The surface this nanobody covers on a VapC45 PIN-like domain protein from Acetobacteraceae combines short helices, exposed loops and neighboring strands, with hydrophobic side chains set among charged ones. All structures and outcomes here are computed, not measured.

The target sequence: MRFVFDENHPPILARVVAPLGELDGHNVTSVRDLGIAGMKDVELFGVLVDDTVRTVLLTTDKAMSRRQHEVAAIRDTGAIVVVGCKGWNQQGDVIERARHLVWWWPMMVQCAGNADRGSFLELPWSSKVAMLKRWRA

The starting nanobody: QVQLVESGGGLVRPGGSLRLSCAASGSTFIALVMGWYRQAPGKQRELVARITSSGSTNYADSVKGRFTISRDNAKNAVYLQMNSLKPEDTAVYYCNALFRGRWLEAYWGQGTQVTVSS

The predicted pose of the binder on its target:
């Protein structure tokens, strides 16, 4: 799978988990490291999504709430979207968020790999790893 | 191995013009996206302009109307025409190119200095 962190996540979070993704043949990067940060969704998903590779976008609840009117269009691209829960940026510093991502990484990969195309999944702030629930605004 | 080489930087007076060029070598694929970024001393690298293989463009607000990005898909080359240059445009300018292979892979040039001074 191809995992892409949007500009609502620091690029370091993608870089931390990229070696873990590579162990199972996944590519992990960020829109900032790709040079496509700030691209509008229609153009962005046109660059990111193709039929040969399952694409997973990582974003936040705050970012998705600001663009709620685009959820249907994003779903129609067939990308999987993993949404950090409400208050994600208030849950500890970047180090704690990196640690949380490493802890949840195997479950997130499993859920994203099995999700129907166009699914929106929530990544919670919890120490108890469980299957990701559907994200609803 | 993809390599990006910038050229066309230099010293210019305020109100002057420069044209930056960058070519990607080492790939037979057309880059999906090419762009220019800049970094002034003590500041974060920022987008200047970006262009897709279909010609869709995006500019930073600070350069709109003064800078024009263009590309040659056959050469995998990108150009930045910089007019009405200001001292605040002084920075190292970096070329960027995004390729679709097995994965999305971004490449960055080493940068070219642009100095706008009296």

Numbering is sequential along each chain, with no antibody scheme. Substitutions are always in the binder, and each mutant is compared with the parent sequence, the best design so far.

## Positions 32, 33 and 106

How is binding affected by Leu32 to Asp, Val33 to Tyr and Ala106 to Val? The prediction is sharply negative, with no reliable pose. In the parent, Leu32 grazes target Val47, Val33 rests on target Ile36, and Ala106 meets target Leu34. Charge or extra bulk may suit these hydrophobic neighbors poorly.

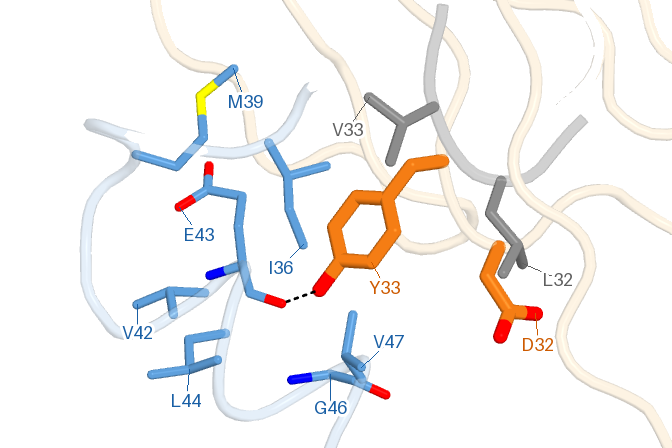
Val33 to Tyr and Leu32 to Asp near target Ile36 and Val47, with old side chains gray, new ones orange and target residues blue. In every panel, a dashed line is a polar contact in that particular model; some don't hold up in repeat predictions, and the text doesn't count them.

## Positions 50, 103 and 106

Does binding get better or worse with Arg50 to Val, Trp103 to Tyr and Ala106 to Tyr? Much worse, the model predicts, and placement becomes uncertain. Valine cannot reproduce Arg50's hydrogen bond to the target's Ala37 backbone. But Trp103's packing around target His26 and Ala106's spot on target Leu34 are also at stake, so the cause is unclear.

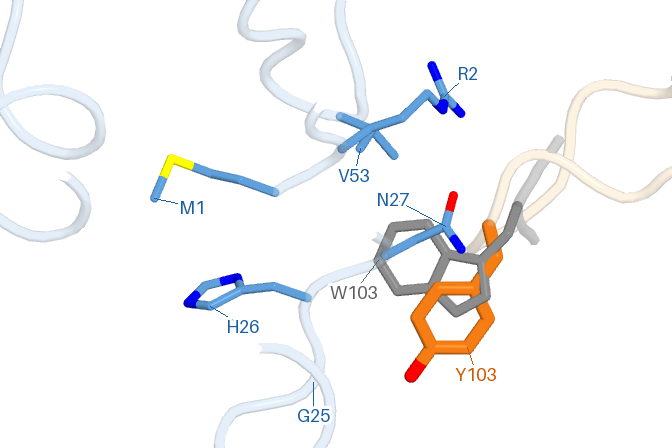
Trp103 to Tyr beside target Arg2, His26 and Asn27.

## Positions 50, 102 and 104

Which way does binding move with Arg50 to Pro, Arg102 to Ser and Leu104 to Ser? Steeply downward in the prediction, without a convincing complex. Arg102 only brushes the target, but Leu104 nestles against target Arg2, Leu34 and Leu48. Serine probably leaves that space unfilled, and proline may distort the strand at 50.

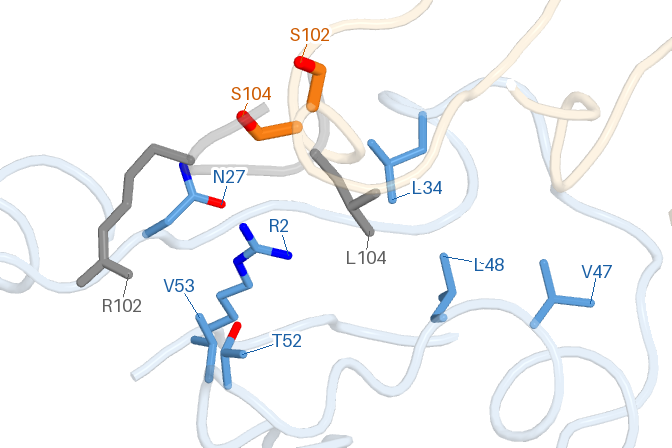
Leu104 to Ser and Arg102 to Ser near target Arg2, Leu34 and Leu48.

## Positions 32 and 104

Do Leu32 to Ser and Leu104 to Tyr weaken the interaction? No, it is predicted to be essentially unaffected. Ser32 still grazes target Val47. Tyr104 keeps leucine's partners, reaches target Val4 and Thr29, and hydrogen bonds to target Asn27 and Leu48. The ring evidently fits, but the pair brings no net gain.

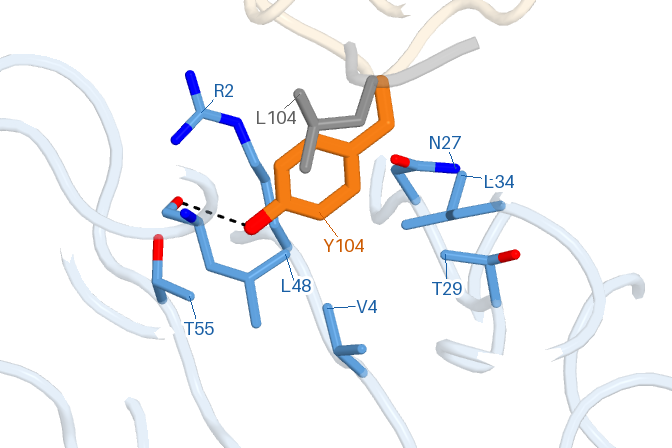
Leu104 to Tyr among target Arg2, Val4, Thr29, Leu34 and Leu48.

## Positions 96 and 103

Does the binder gain or lose affinity with Asn96 to Trp and Trp103 to Gln? Neither, by prediction. Trp96 turns a faint touch into packing on target Leu34, Gly35 and Ile36, plus a hydrogen bond. Meanwhile Gln103 retains only target Asn27, and Val33 loses target Ile36. Gains and losses may cancel.

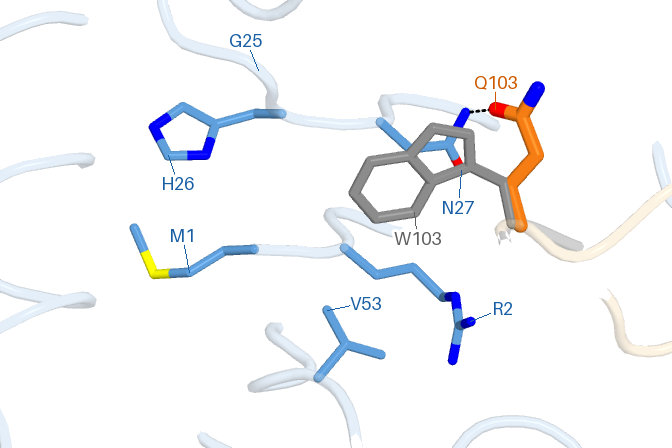
Trp103 to Gln beside target His26 and Asn27.

## Positions 96 and 106

What do Asn96 to Gly and Ala106 to Val do to binding? Very little, in the model. Gly96 gives up an already marginal contact, and Val106 sits on target Leu34 as alanine does. Valine therefore looks tolerable at 106, at least in this company.

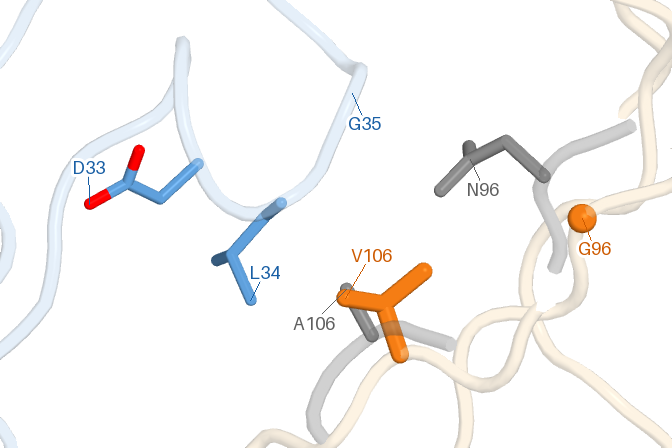
Ala106 to Val and Asn96 to Gly near target Leu34 and Gly35.

## Positions 100 and 103

Is binding better or worse with Arg100 to Tyr and Trp103 to Thr? Far worse, according to the prediction, which finds no dependable pose. Arg100 forms a salt bridge with target Asp50 and a hydrogen bond to the target's Val47 backbone. Since Trp103 has already been replaced without net harm, losing the arginine is the likelier cause.

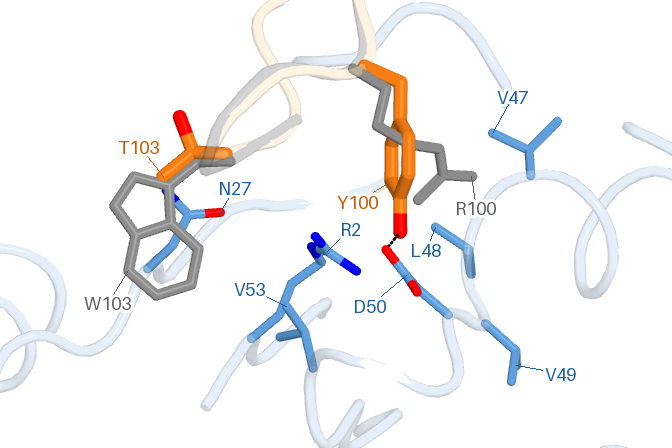
Arg100 to Tyr and Trp103 to Thr near target Asn27, Val47 and Asp50.

## Positions 56, 101 and 105

In which direction do Ser56 to Asn, Gly101 to Thr and Glu105 to Tyr shift binding? Upward: predicted binding improves. Asn56 keeps serine's hydrogen bond to target Glu43 and adds packing. Two previously idle positions join in, with Thr101's backbone bonding to target Arg2 and Tyr105 skimming target Leu34. Any could contribute, and all three enter the parent sequence.

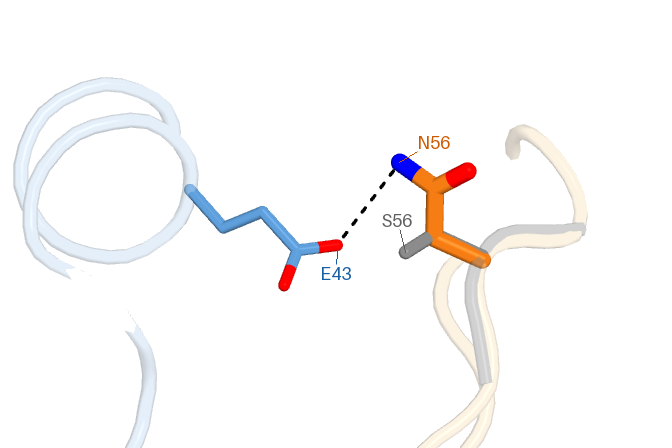
Ser56 to Asn beside target Glu43.

## Positions 32 and 102

Do Leu32 to Ala and Arg102 to Tyr weaken the interaction? Yes, greatly, in the prediction. Ala32 loosens leucine's hold on target Val47, and Arg100 stops packing on target Asp50. Tyr102 keeps the backbone bond to target Arg2 and adds packing on target Val53. These modest shifts don't fully explain the drop.

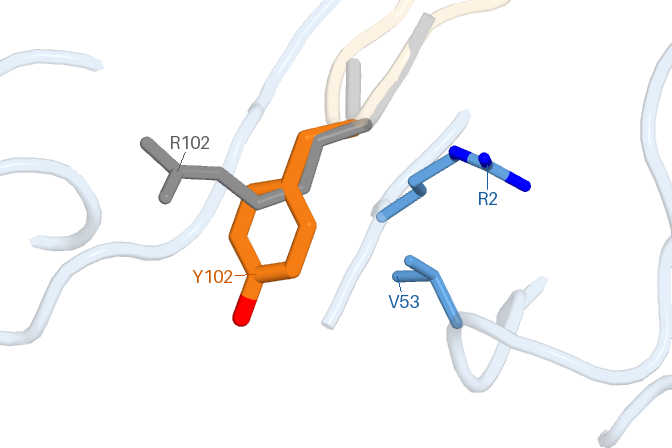
Arg102 to Tyr near target Arg2 and Val53.

## Positions 28, 56 and 105

Is affinity gained or lost with Thr28 to Asp, Asn56 to Ser and Tyr105 to Glu? It is predicted to be lost. Position 28 has no lasting contact either way, while the two reversions remove packing on target Glu43 and the light touch on target Leu34. This suggests Asn56, Tyr105 or both are useful, though Asp28 could also matter.

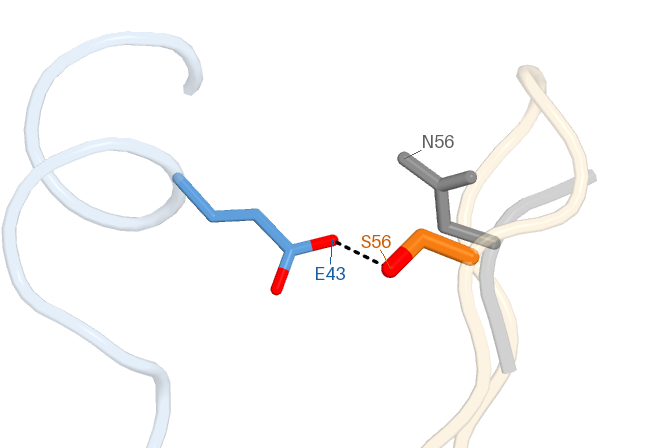
Asn56 to Ser beside target Glu43.

## Positions 50 and 105

How does binding respond to Arg50 to Ile and Tyr105 to Ile? It hardly does, in the model. Ile50 keeps target Met39 but loses target Ile36 and the bond to Ala37, while Ile105 skims target Leu34 as before. A new bond from Asn58 to the target's Gly38 backbone may compensate. Arginine at 50 thus appears replaceable.

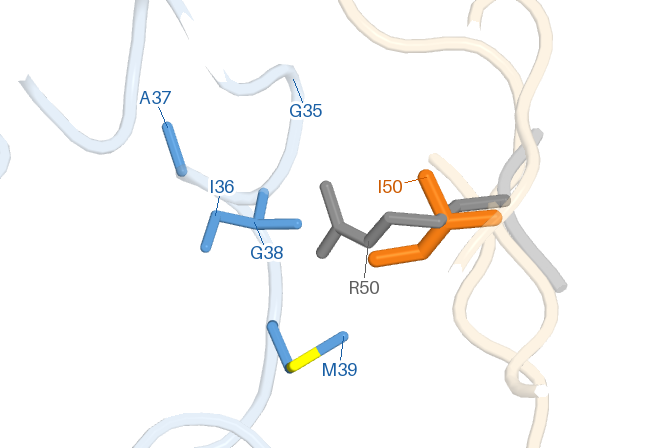
Arg50 to Ile along the target loop from Gly35 to Met39.

## Positions 58 and 103

Does binding get better or worse with Asn58 to Asp and Trp103 to Gly? Better, the model predicts. Position 58 has no stable contact before or after, and Gly103 trades packing on target Gly25, His26 and Asn27 for a glancing touch on Arg2 and Asn27. The contacts don't explain the gain, though glycine might let CDR3 bend more comfortably. Both substitutions are kept.

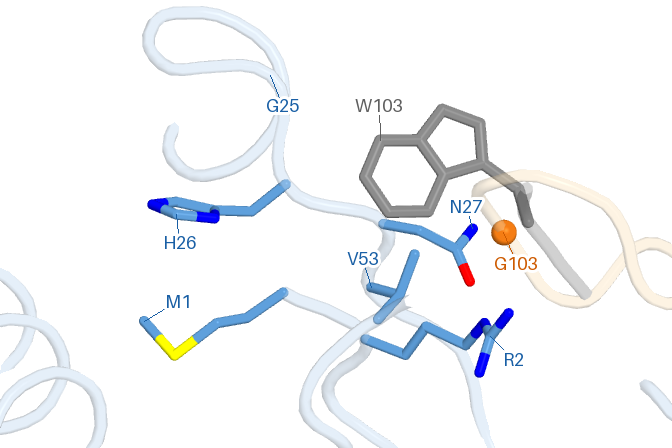
Trp103 to Gly near target Arg2, His26 and Asn27.

## Positions 98 and 106

Which way does binding go with Leu98 to Ile and Ala106 to Val? Downward: modelled binding deteriorates. Leu98 spans target Leu34 and Ile36, but isoleucine reaches only Leu34. Val106 keeps alanine's contact, while Trp108 loses a bond to the target's Asp33 backbone. With Val106 tolerated earlier, isoleucine's different branching is the likelier problem.

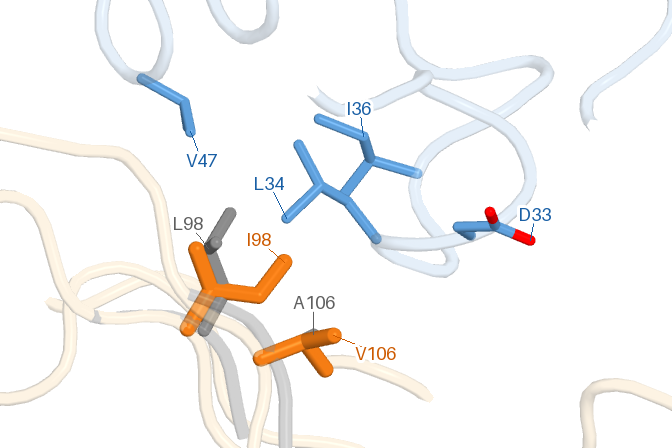
Leu98 to Ile and Ala106 to Val near target Leu34 and Ile36.

## Positions 98, 100 and 104

Do Leu98 to Ser, Arg100 to Asn and Leu104 to Phe weaken the interaction? Yes, severely by prediction, leaving no trustworthy pose. Serine is probably too small to cover target Leu34 and Ile36, and asparagine cannot form the salt bridge to target Asp50. Phe104 is less suspect, since tyrosine fits there.

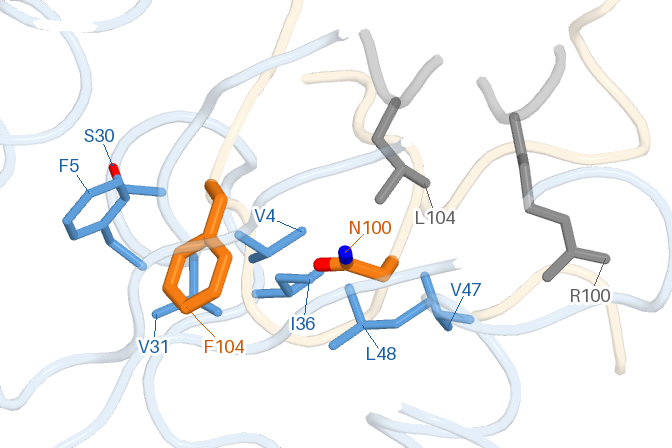
Arg100 to Asn and Leu104 to Phe, laid onto the parent's pose, near target Val4, Val47 and Leu48.

## Positions 33, 50 and 104

Does affinity rise or fall with Val33 to Ile, Arg50 to Phe and Leu104 to Arg? Predicted affinity falls heavily, and the pose is uncertain. Val33 and Arg50 both rest on target Ile36 and Met39, where bulkier shapes may crowd. Arg104 would also bring positive charge to a hydrophobic spot beside target Arg2.

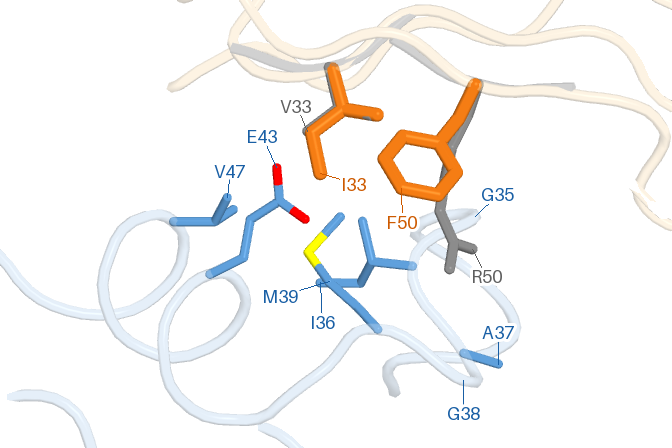
Arg50 to Phe and Val33 to Ile, laid onto the parent's pose, near target Ile36 and Met39.

## Positions 52 and 100

How is binding affected by Thr52 to Gln and Arg100 to Trp? Very negatively, in the model, with no credible placement. Thr52 lies against target Glu43, while Arg100 pairs with target Asp50 and bonds to the backbone of target Gly46, Val47 and Val49. Tryptophan probably cannot replace that network, although Gln52 may share the blame.

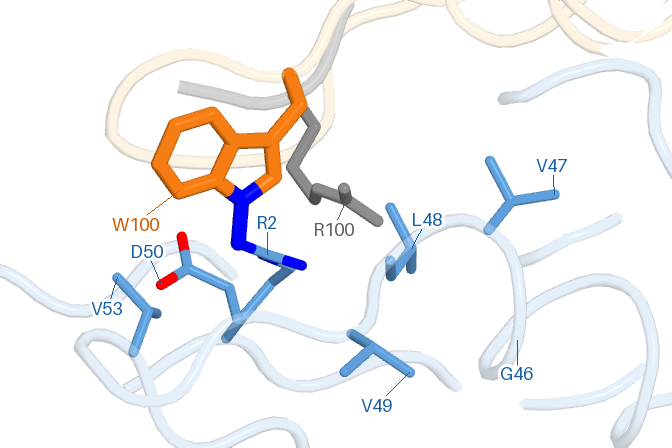
Arg100 to Trp beside target Gly46, Val47, Val49 and Asp50.

## Positions 29 and 96

Is binding better or worse with Phe29 to Leu and Asn96 to Phe? Better, by prediction. Position 29 remains without steady contact, while Phe96 packs on target Gly35, which asparagine only grazes. Glycine's exposed backbone may suit a flat ring, but Trp96 brought no net gain in an earlier pairing, and Leu29 could contribute indirectly. Both are kept.

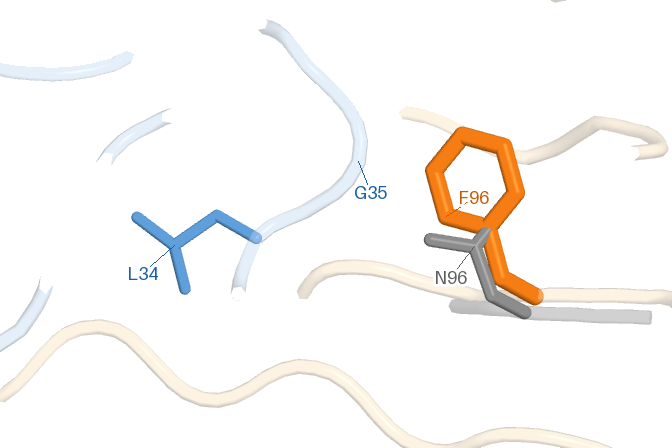
Asn96 to Phe beside target Leu34 and Gly35.

## What the target wants

That mutant is the best overall, with a confidently modelled interface and far better predicted binding than the start. It carries Leu29, Asn56, Asp58, Phe96, Thr101, Gly103 and Tyr105.

Its sequence: QVQLVESGGGLVRPGGSLRLSCAASGSTLIALVMGWYRQAPGKQRELVARITSSGNTDYADSVKGRFTISRDNAKNAVYLQMNSLKPEDTAVYYCFALFRTRGLYAYWGQGTQVTVSS

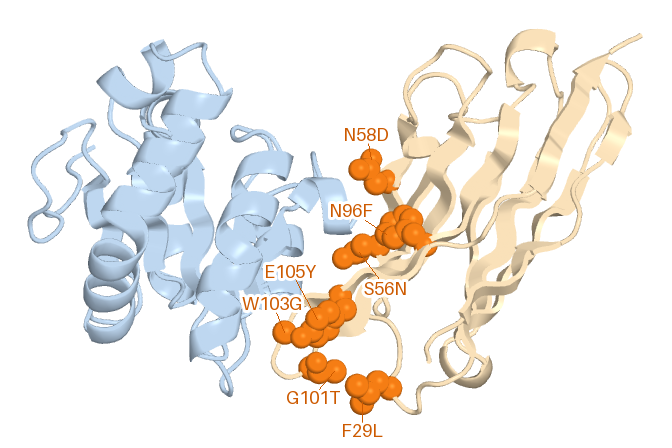
The final complex, with the target pale blue, the binder pale orange and side chains that differ from the start as orange spheres.

The predictions favor hydrophobic side chains of the right shape over the target's Leu34, Ile36, Met39, Val47 and Leu48: binder Leu32, Val33, Leu98 and Leu104, with a small residue at 106. Binder Phe96 and Tyr37 cover target Gly35.

Among polar contacts, they favor arginine at binder position 100 for target Asp50 and the nearby backbone, and asparagine at 56 for target Glu43. Binder Arg50 bonds to the target's Gly35 and Ala37, though isoleucine is tolerated there, and the CDR3 backbone engages target Arg2 and Asn27. Position 103 needs no large side chain.

They disfavor replacing Arg100 or Leu98, enlarging Val33, and putting serine or arginine at 104. Each warning comes from combined substitutions, so no single residue's share is certain.